# Design review: a nanobody against an ArsR-family regulator

The target was an ArsR-family transcriptional regulator from Parasutterella: MVLTSLEQSLLVFKVLSDPNRLRLYWLLTHVGAAICVCEAMRVLDLPQYETSKHLKQLREAGLVEAEKRGRFVYYKVKTPVSSFVQGIAQAVNAIDPESFKEDKKRCKEICCCFSDEQEK

The starting nanobody (VHH) was: QVQLVESGGALVQPGGSLRLSCAASGFTVLEYTMSWYRQAPGKEREWVAAIVPGVGITSYEDSVKGRFTISRDDARNTVYLQMNSLKPEDTAVYYCARLESFLGRRSYYWGQGTQVTVSS

Co-folded model of the target and the binder:
């Protein structure tokens, strides 16, 4: 079933209206690499099944894509992106970064994942 | 084979501007975090700026915020660093890098670097 452009846009807004999916999308738009479910669950401090469900919903909305690397599934922002999704990512980036401070802290501890980190 | 070739480095006066280019081959820049690093004589290589895959969220080291802009041209598979209001402390070899992350470990593919010298 092919969604209309309006229906696709509504799905994106609906998917991102959940706090945990918003946190996860913010994380993925700010990390420098794809991350696996195991990393994502620890960064968000959520159960694996819940984290996997959120990632699948983000994928179904066309915001992220999955890639198998051996036995792990990794998620990253979808490429290429529509102008609509580009605008959504810009709006998410405009959220006060203090809202994601703990997520960023845990990500640095667990997966060395932010694009602004010095090489170690 | 992954290759990164930087160009555009020059001698400029303080307050001047330069645009660095990083031509990539063997991969699609849109799909990876692309970064600029710099290394001044006698110092460790330090991160300058990054642009994340797809949606293109950018980030900058504090001392260059507002002066430097990272961008990419997906059609040319090229990453840029626009450097304005240059200062003597910006003198360094500038490196383009592709970030790769696997299981929380980061590795980089590096270019050969381009020399930027800011001096009267």

The site took in target helices around Thr29 and Ala89, strands bearing Glu65 to Val77, and loops around Ala34 and Phe114. Numbering is sequential along each chain and follows no antibody scheme. All structures and changes in binding were computed, not measured. The starting design could not be placed reliably on the target.

## 1. F102Y/L103G

F102Y/L103G, in CDR3, was predicted to improve binding and became the running best. The nanobody now had a defined pose, with its Tyr102 lying against target Arg69 and hydrogen bonding to it. Its Gly103 only grazed target Glu39 and Tyr74. The added hydroxyl, the reduced bulk or both may have helped.

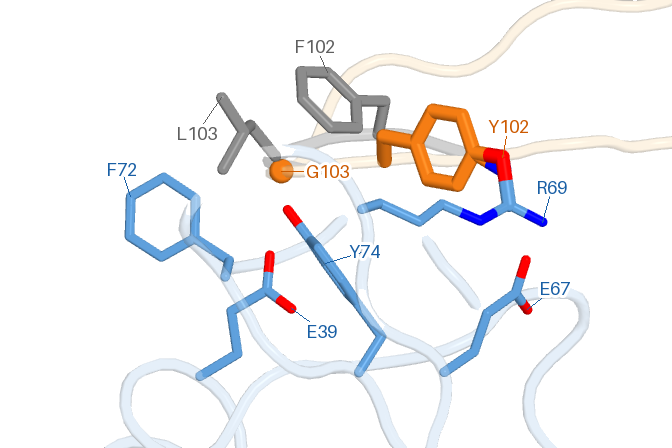
F102Y/L103G, with old side chains in gray, new ones in orange, and target residues including Glu39, Arg69 and Tyr74 in blue. Only one of the repeated predictions is pictured each time, with dashes for its possible hydrogen bonds; some don't hold up in repeat predictions, and the text doesn't count them.

## 2. Y102D/R106N

Y102D/R106N ranked far worse, with no reliable pose. The mutations removed Tyr102's hold on target Arg69, along with CDR3 Arg106's salt bridge to target Glu117 and hydrogen bond to the target's Cys112 backbone. Aspartate can pair with arginine, but may have been too short here.

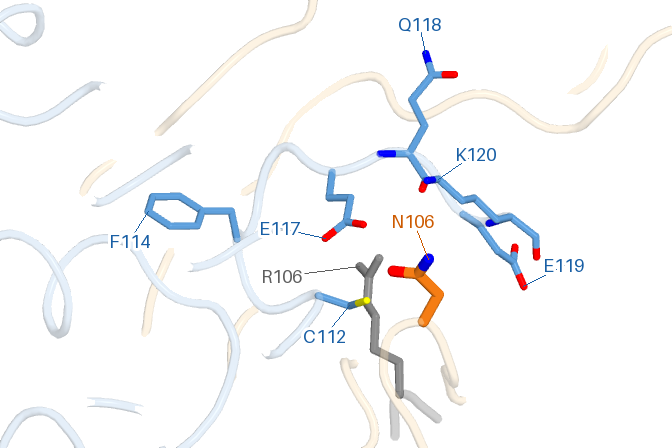
R106N laid onto the earlier pose, near target Cys112, Phe114 and Glu117.

## 3. L99E/S101M

With L99E/S101M, the modelled interface deteriorated sharply and the nanobody's placement became uncertain. In the running best, CDR3 Leu99 rested on target Gly32, while binder Ser101 skimmed target Ala33 and Ala34. Putting a charge into leucine's nonpolar contact was a plausible cost, though not one tested alone.

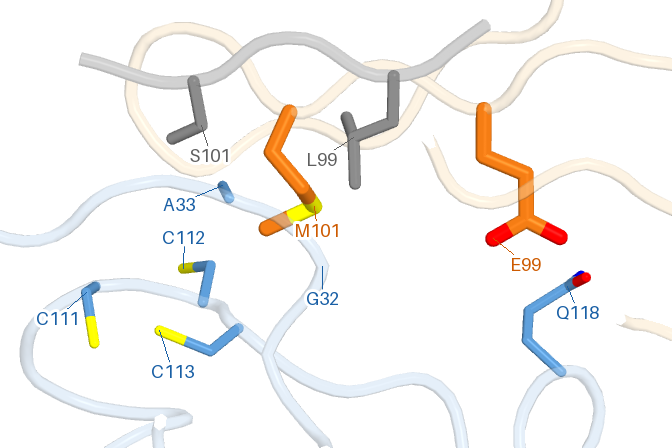
L99E/S101M near target Gly32, Ala33 and Cys112.

## 4. E100Q/R106L

E100Q/R106L underperformed badly in silico and gave no dependable pose. CDR3 Glu100 and Arg106 had formed salt bridges with target Arg69 and Glu117, respectively. Neutral replacements could not keep that charge pairing, which may explain the decline.

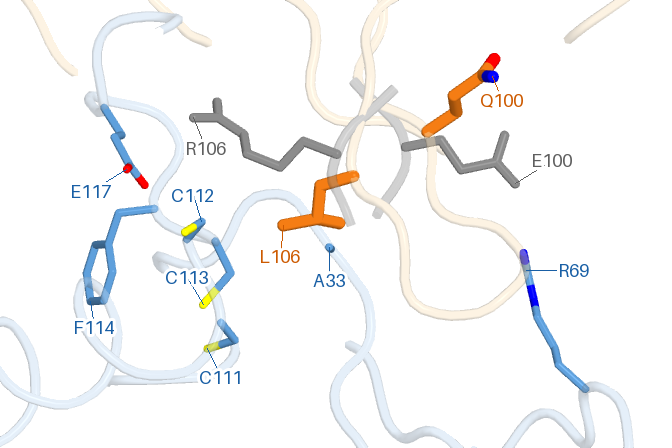
E100Q/R106L laid onto the earlier pose, near target Arg69, Cys112 and Glu117.

## 5. E31S/G103K

E31S/G103K was predicted to impair binding severely, leaving the pose unresolved. CDR1 Glu31 had only brushed target Thr79, and binder Gly103 had little contact with target Glu39 and Tyr74, so lost contacts explained little. CDR3 may have needed glycine's small size or backbone freedom.

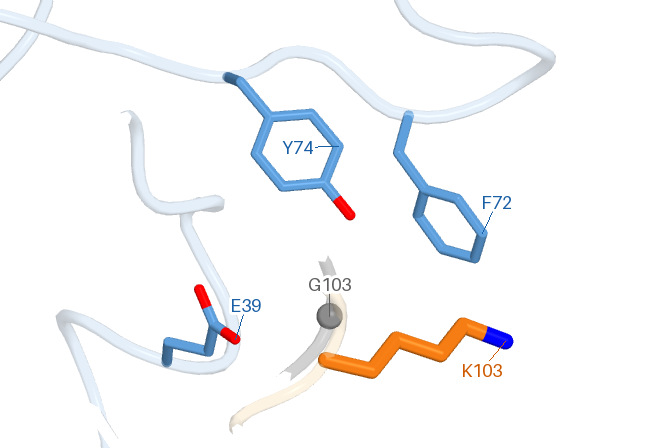
G103K beside target Glu39, Phe72 and Tyr74.

## 6. I57L/Y102F

The I57L/Y102F design ranked far worse and could not be positioned with confidence. CDR2 Ile57 had sat against target His30 and Asn93, where leucine would branch differently. Phenylalanine lacked the hydroxyl that Tyr102 offered target Arg69. Either mutation could have contributed.

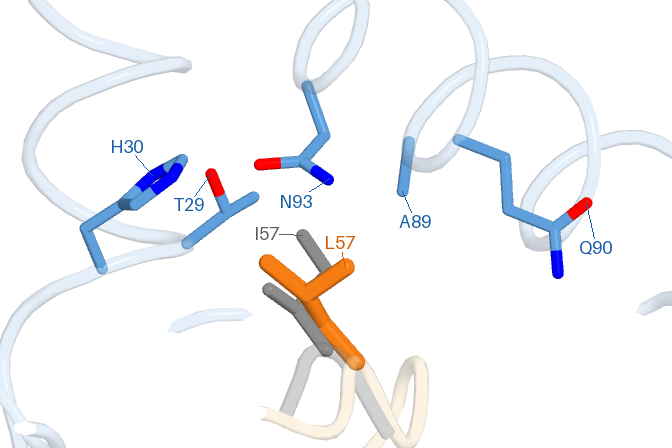
I57L near target His30, Ala89 and Asn93.

## 7. S101M

S101M left predicted binding about the same and was not kept. Where serine had skimmed target Ala33 and Ala34, methionine packed against target Ala33, Cys112 and Cys113. Binder Leu30 also reached target Thr79 and Pro80, yet the extra contact brought no advantage. This tolerance suggested that L99E was the damaging mutation in design 3.

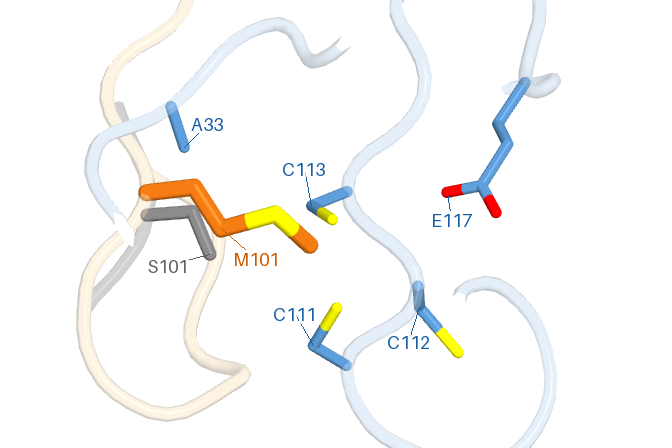
S101M beside target Ala33, Cys112 and Cys113.

## 8. T33S/I57H

T33S/I57H ranked about level with the running best, which stayed in place. In CDR1, Ser33 still touched target Gly32 but lost threonine's hydrogen bond to its backbone. Binder His57 kept isoleucine's contacts with target His30 and Asn93, reached Thr29 and Ala89, and hydrogen bonded to the latter's backbone. Loss and gain may have cancelled, or neither mattered much.

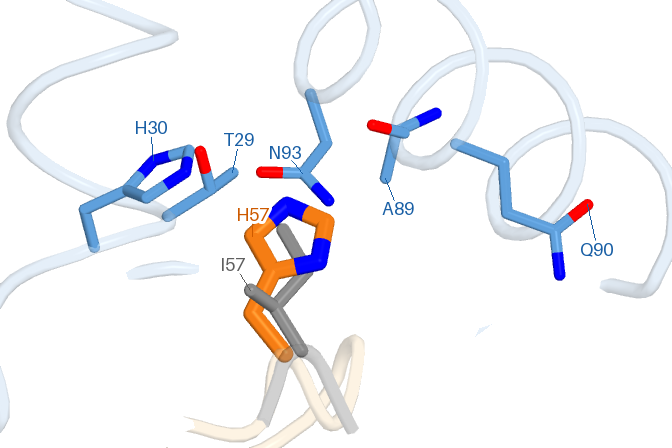
I57H among target Thr29, His30, Ala89 and Asn93.

## 9. V52I/G104K

V52I/G104K outperformed the running best in silico and replaced it. In CDR2, Val52 had made only glancing contacts, whereas the larger isoleucine settled against target Thr29 and Gly32. CDR3 Lys104, like the glycine before it, hardly engaged the target.

Elsewhere, binder Ser101 and Tyr102 gained packing against target Ala33 and Glu67, respectively. Binder Trp47 left target Asp116, and binder Arg106 lost its salt bridge. Better filling at position 52 was a plausible cause of the gain, but neither mutation was isolated.

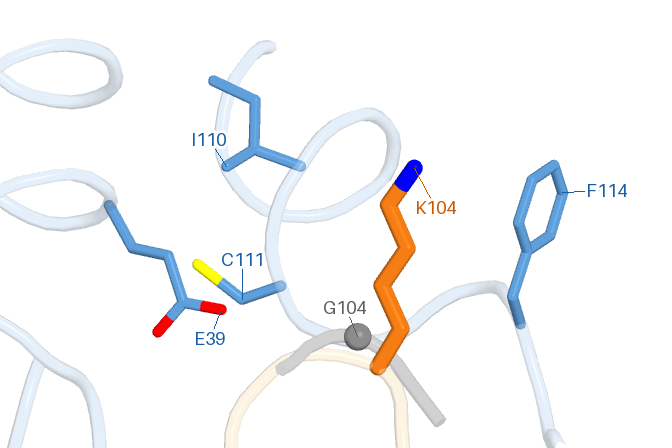
G104K near target Glu39, Ile110 and Cys111.

## 10. P53R

With P53R, the modelled interface improved greatly, and the mutation was carried forward. CDR2 Pro53 had scarcely reached target Val77 and Thr79. Arginine formed a salt bridge with target Glu65, hydrogen bonded to Thr79 and the Val77 backbone, and lay along target Lys76 and Thr79. Its length and charged, hydrogen-donating tip apparently suited this polar patch enough to outweigh the like charge of Lys76. Binder Ile52 also gained contact with target Phe114, and binder Val55 with target Thr29.

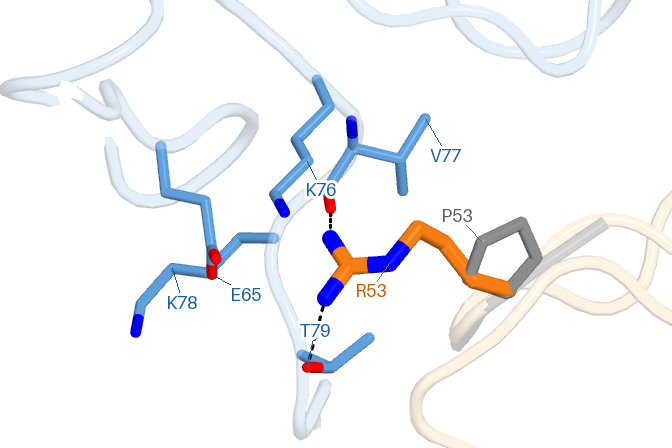
P53R beside target Glu65, Lys76, Val77 and Thr79.

## 11. Y102F

Y102F alone was predicted to impair binding greatly. The ring still packed against target Ala34, Glu67, Arg69 and Tyr74, but the hydrogen bonds to Glu67 and Arg69 disappeared. Although contacts also shifted around binder Thr33, Val55 and Leu99, the only chemical change was the missing hydroxyl, suggesting that its bonds mattered beyond the ring's packing.

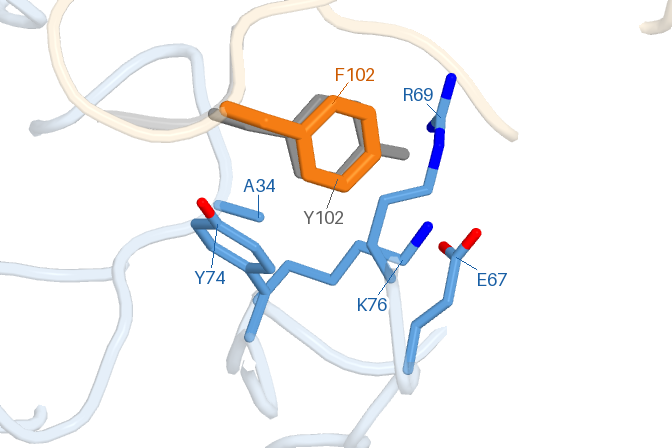
Y102F among target Ala34, Glu67, Arg69 and Tyr74.

## 12. R53S

R53S ranked far worse. Serine, much like the original proline, only grazed target Val77 and Thr79. Arginine's hydrogen bonds and its salt bridge to target Glu65 were gone, and binder Val55 lost target Thr29. Polarity without reach or charge seemed insufficient.

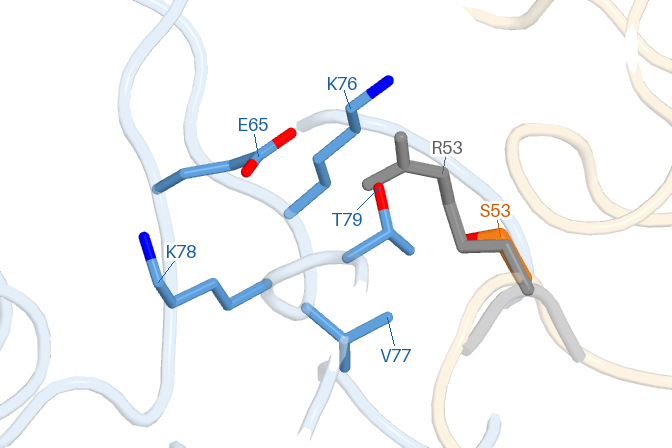
R53S near target Glu65, Val77 and Thr79.

## 13. Y102F/K104G

Y102F/K104G underperformed by a wide margin in silico. Binder Phe102 again lacked the hydrogen bonds to target Glu67 and Arg69. Binder Lys104 had by now settled against target Glu109, Ile110 and Cys111, and glycine traded that packing for a backbone hydrogen bond with Cys111. Binder Thr33, Ala50 and Ile52 also lost target Phe114. Given design 11, the missing hydroxyl could have sufficed, leaving lysine's value uncertain.

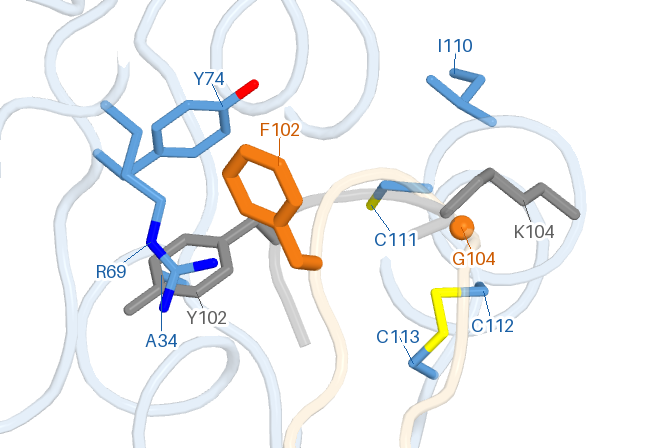
Y102F/K104G near target Arg69, Tyr74, Ile110 and Cys111.

## 14. R53N/V55L

The modelled interface deteriorated severely under R53N/V55L, and no trustworthy pose emerged. Asparagine lacked the length and charge with which Arg53 had engaged target Glu65. Binder Val55 had nestled among target Thr29, Val77, Val81 and Ala89, where leucine may have been too large, though its effect could not be separated.

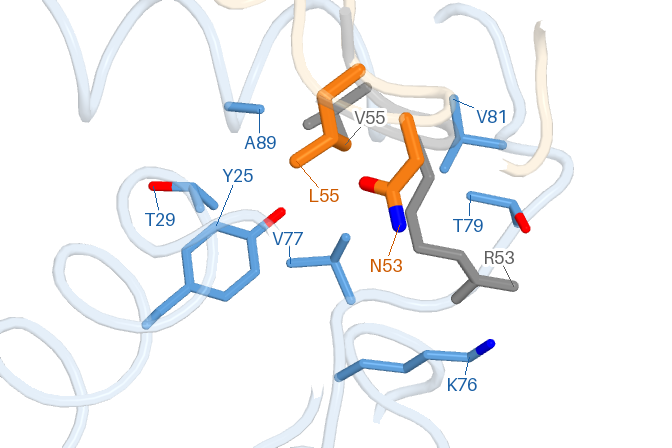
R53N/V55L near target Thr29, Val77, Thr79 and Val81.

## 15. R53L/R106L

R53L/R106L ranked far worse, with the nanobody's position uncertain. Leucine could supply neither the salt bridge nor the side-chain hydrogen bonds of binder Arg53. Binder Arg106 by then merely rested on target Cys112, making position 53 the likelier cause.

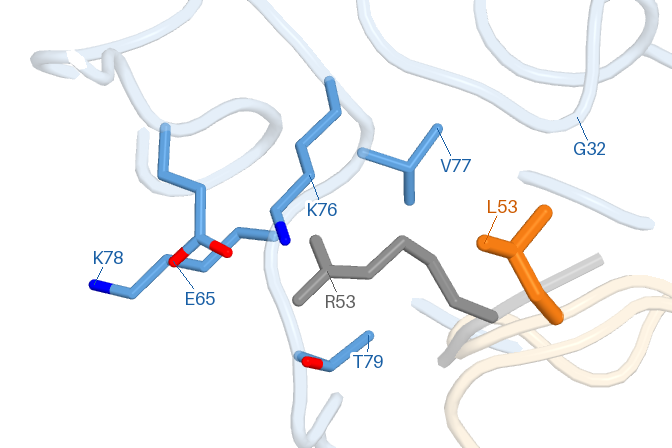
R53L near target Glu65, Lys76 and Thr79.

## 16. I52H/S101I

I52H/S101I was predicted to impair binding, though less severely. Binder His52 touched target His30 in place of Thr29 and Phe114, and binder Thr33 and Ala50 also lost Phe114. Binder Arg53 stopped packing against target Thr79. Binder Ile101 kept serine's backbone hydrogen bond with target Ala34 while shifting from target Cys112 to Cys113. Disturbed packing around Phe114 may have been responsible, but neither mutation was tested alone.

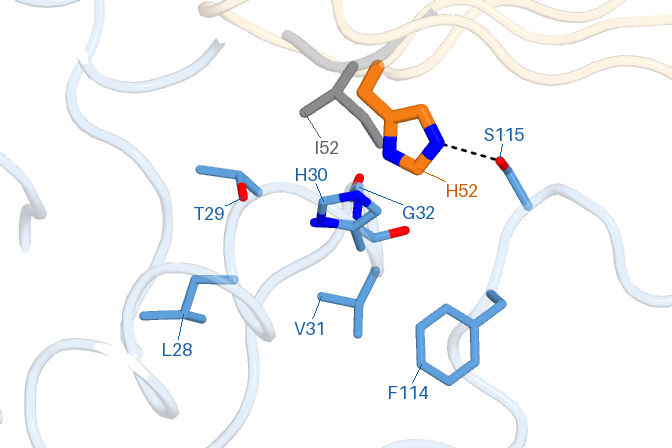
I52H near target Thr29, His30 and Phe114.

## The overall best

Design 10, carrying V52I/P53R/F102Y/L103G/G104K, ranked far better than the start and had a confidently predicted interface.

Its sequence was: QVQLVESGGALVQPGGSLRLSCAASGFTVLEYTMSWYRQAPGKEREWVAAIIRGVGITSYEDSVKGRFTISRDDARNTVYLQMNSLKPEDTAVYYCARLESYGKRRSYYWGQGTQVTVSS

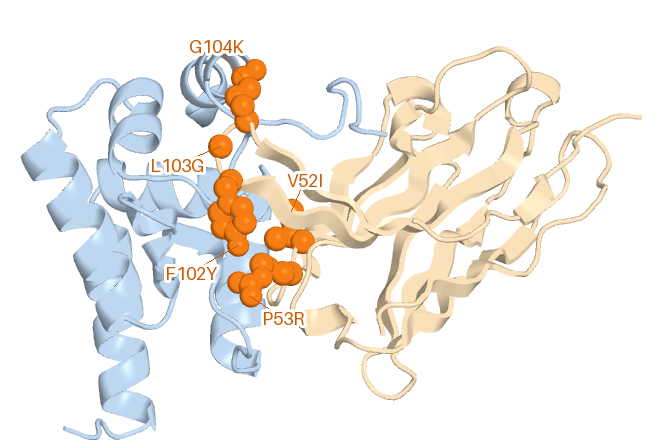
The final complex, with the target in pale blue, the binder in pale orange and side chains that differ from the start as orange spheres.

## What this target wants

The predictions most clearly favored arginine at binder position 53, reaching target Glu65, Val77 and Thr79, and tyrosine at 102, hydrogen bonding to target Glu67 and Arg69. Every design that replaced either ranked far worse.

Around these anchors, the favored design used largely nonpolar packing. Binder Thr33, Trp47, Ala50, Ile52 and Leu99 gathered around target Phe114, while binder Val55 and Ile57 covered the helices near target Thr29 and Ala89. Binder Ser101 and Gly103 made backbone hydrogen bonds to target Ala34, and Gly103 also to target Cys112. Methionine at 101 and the T33S/I57H pair were tolerated without benefit.

The predictions argued against short, neutral residues at binder position 53 and against losing the hydroxyl at 102. More tentatively, because the mutations came in pairs, they disfavored a charge at 99, a long side chain at 103 and histidine at 52.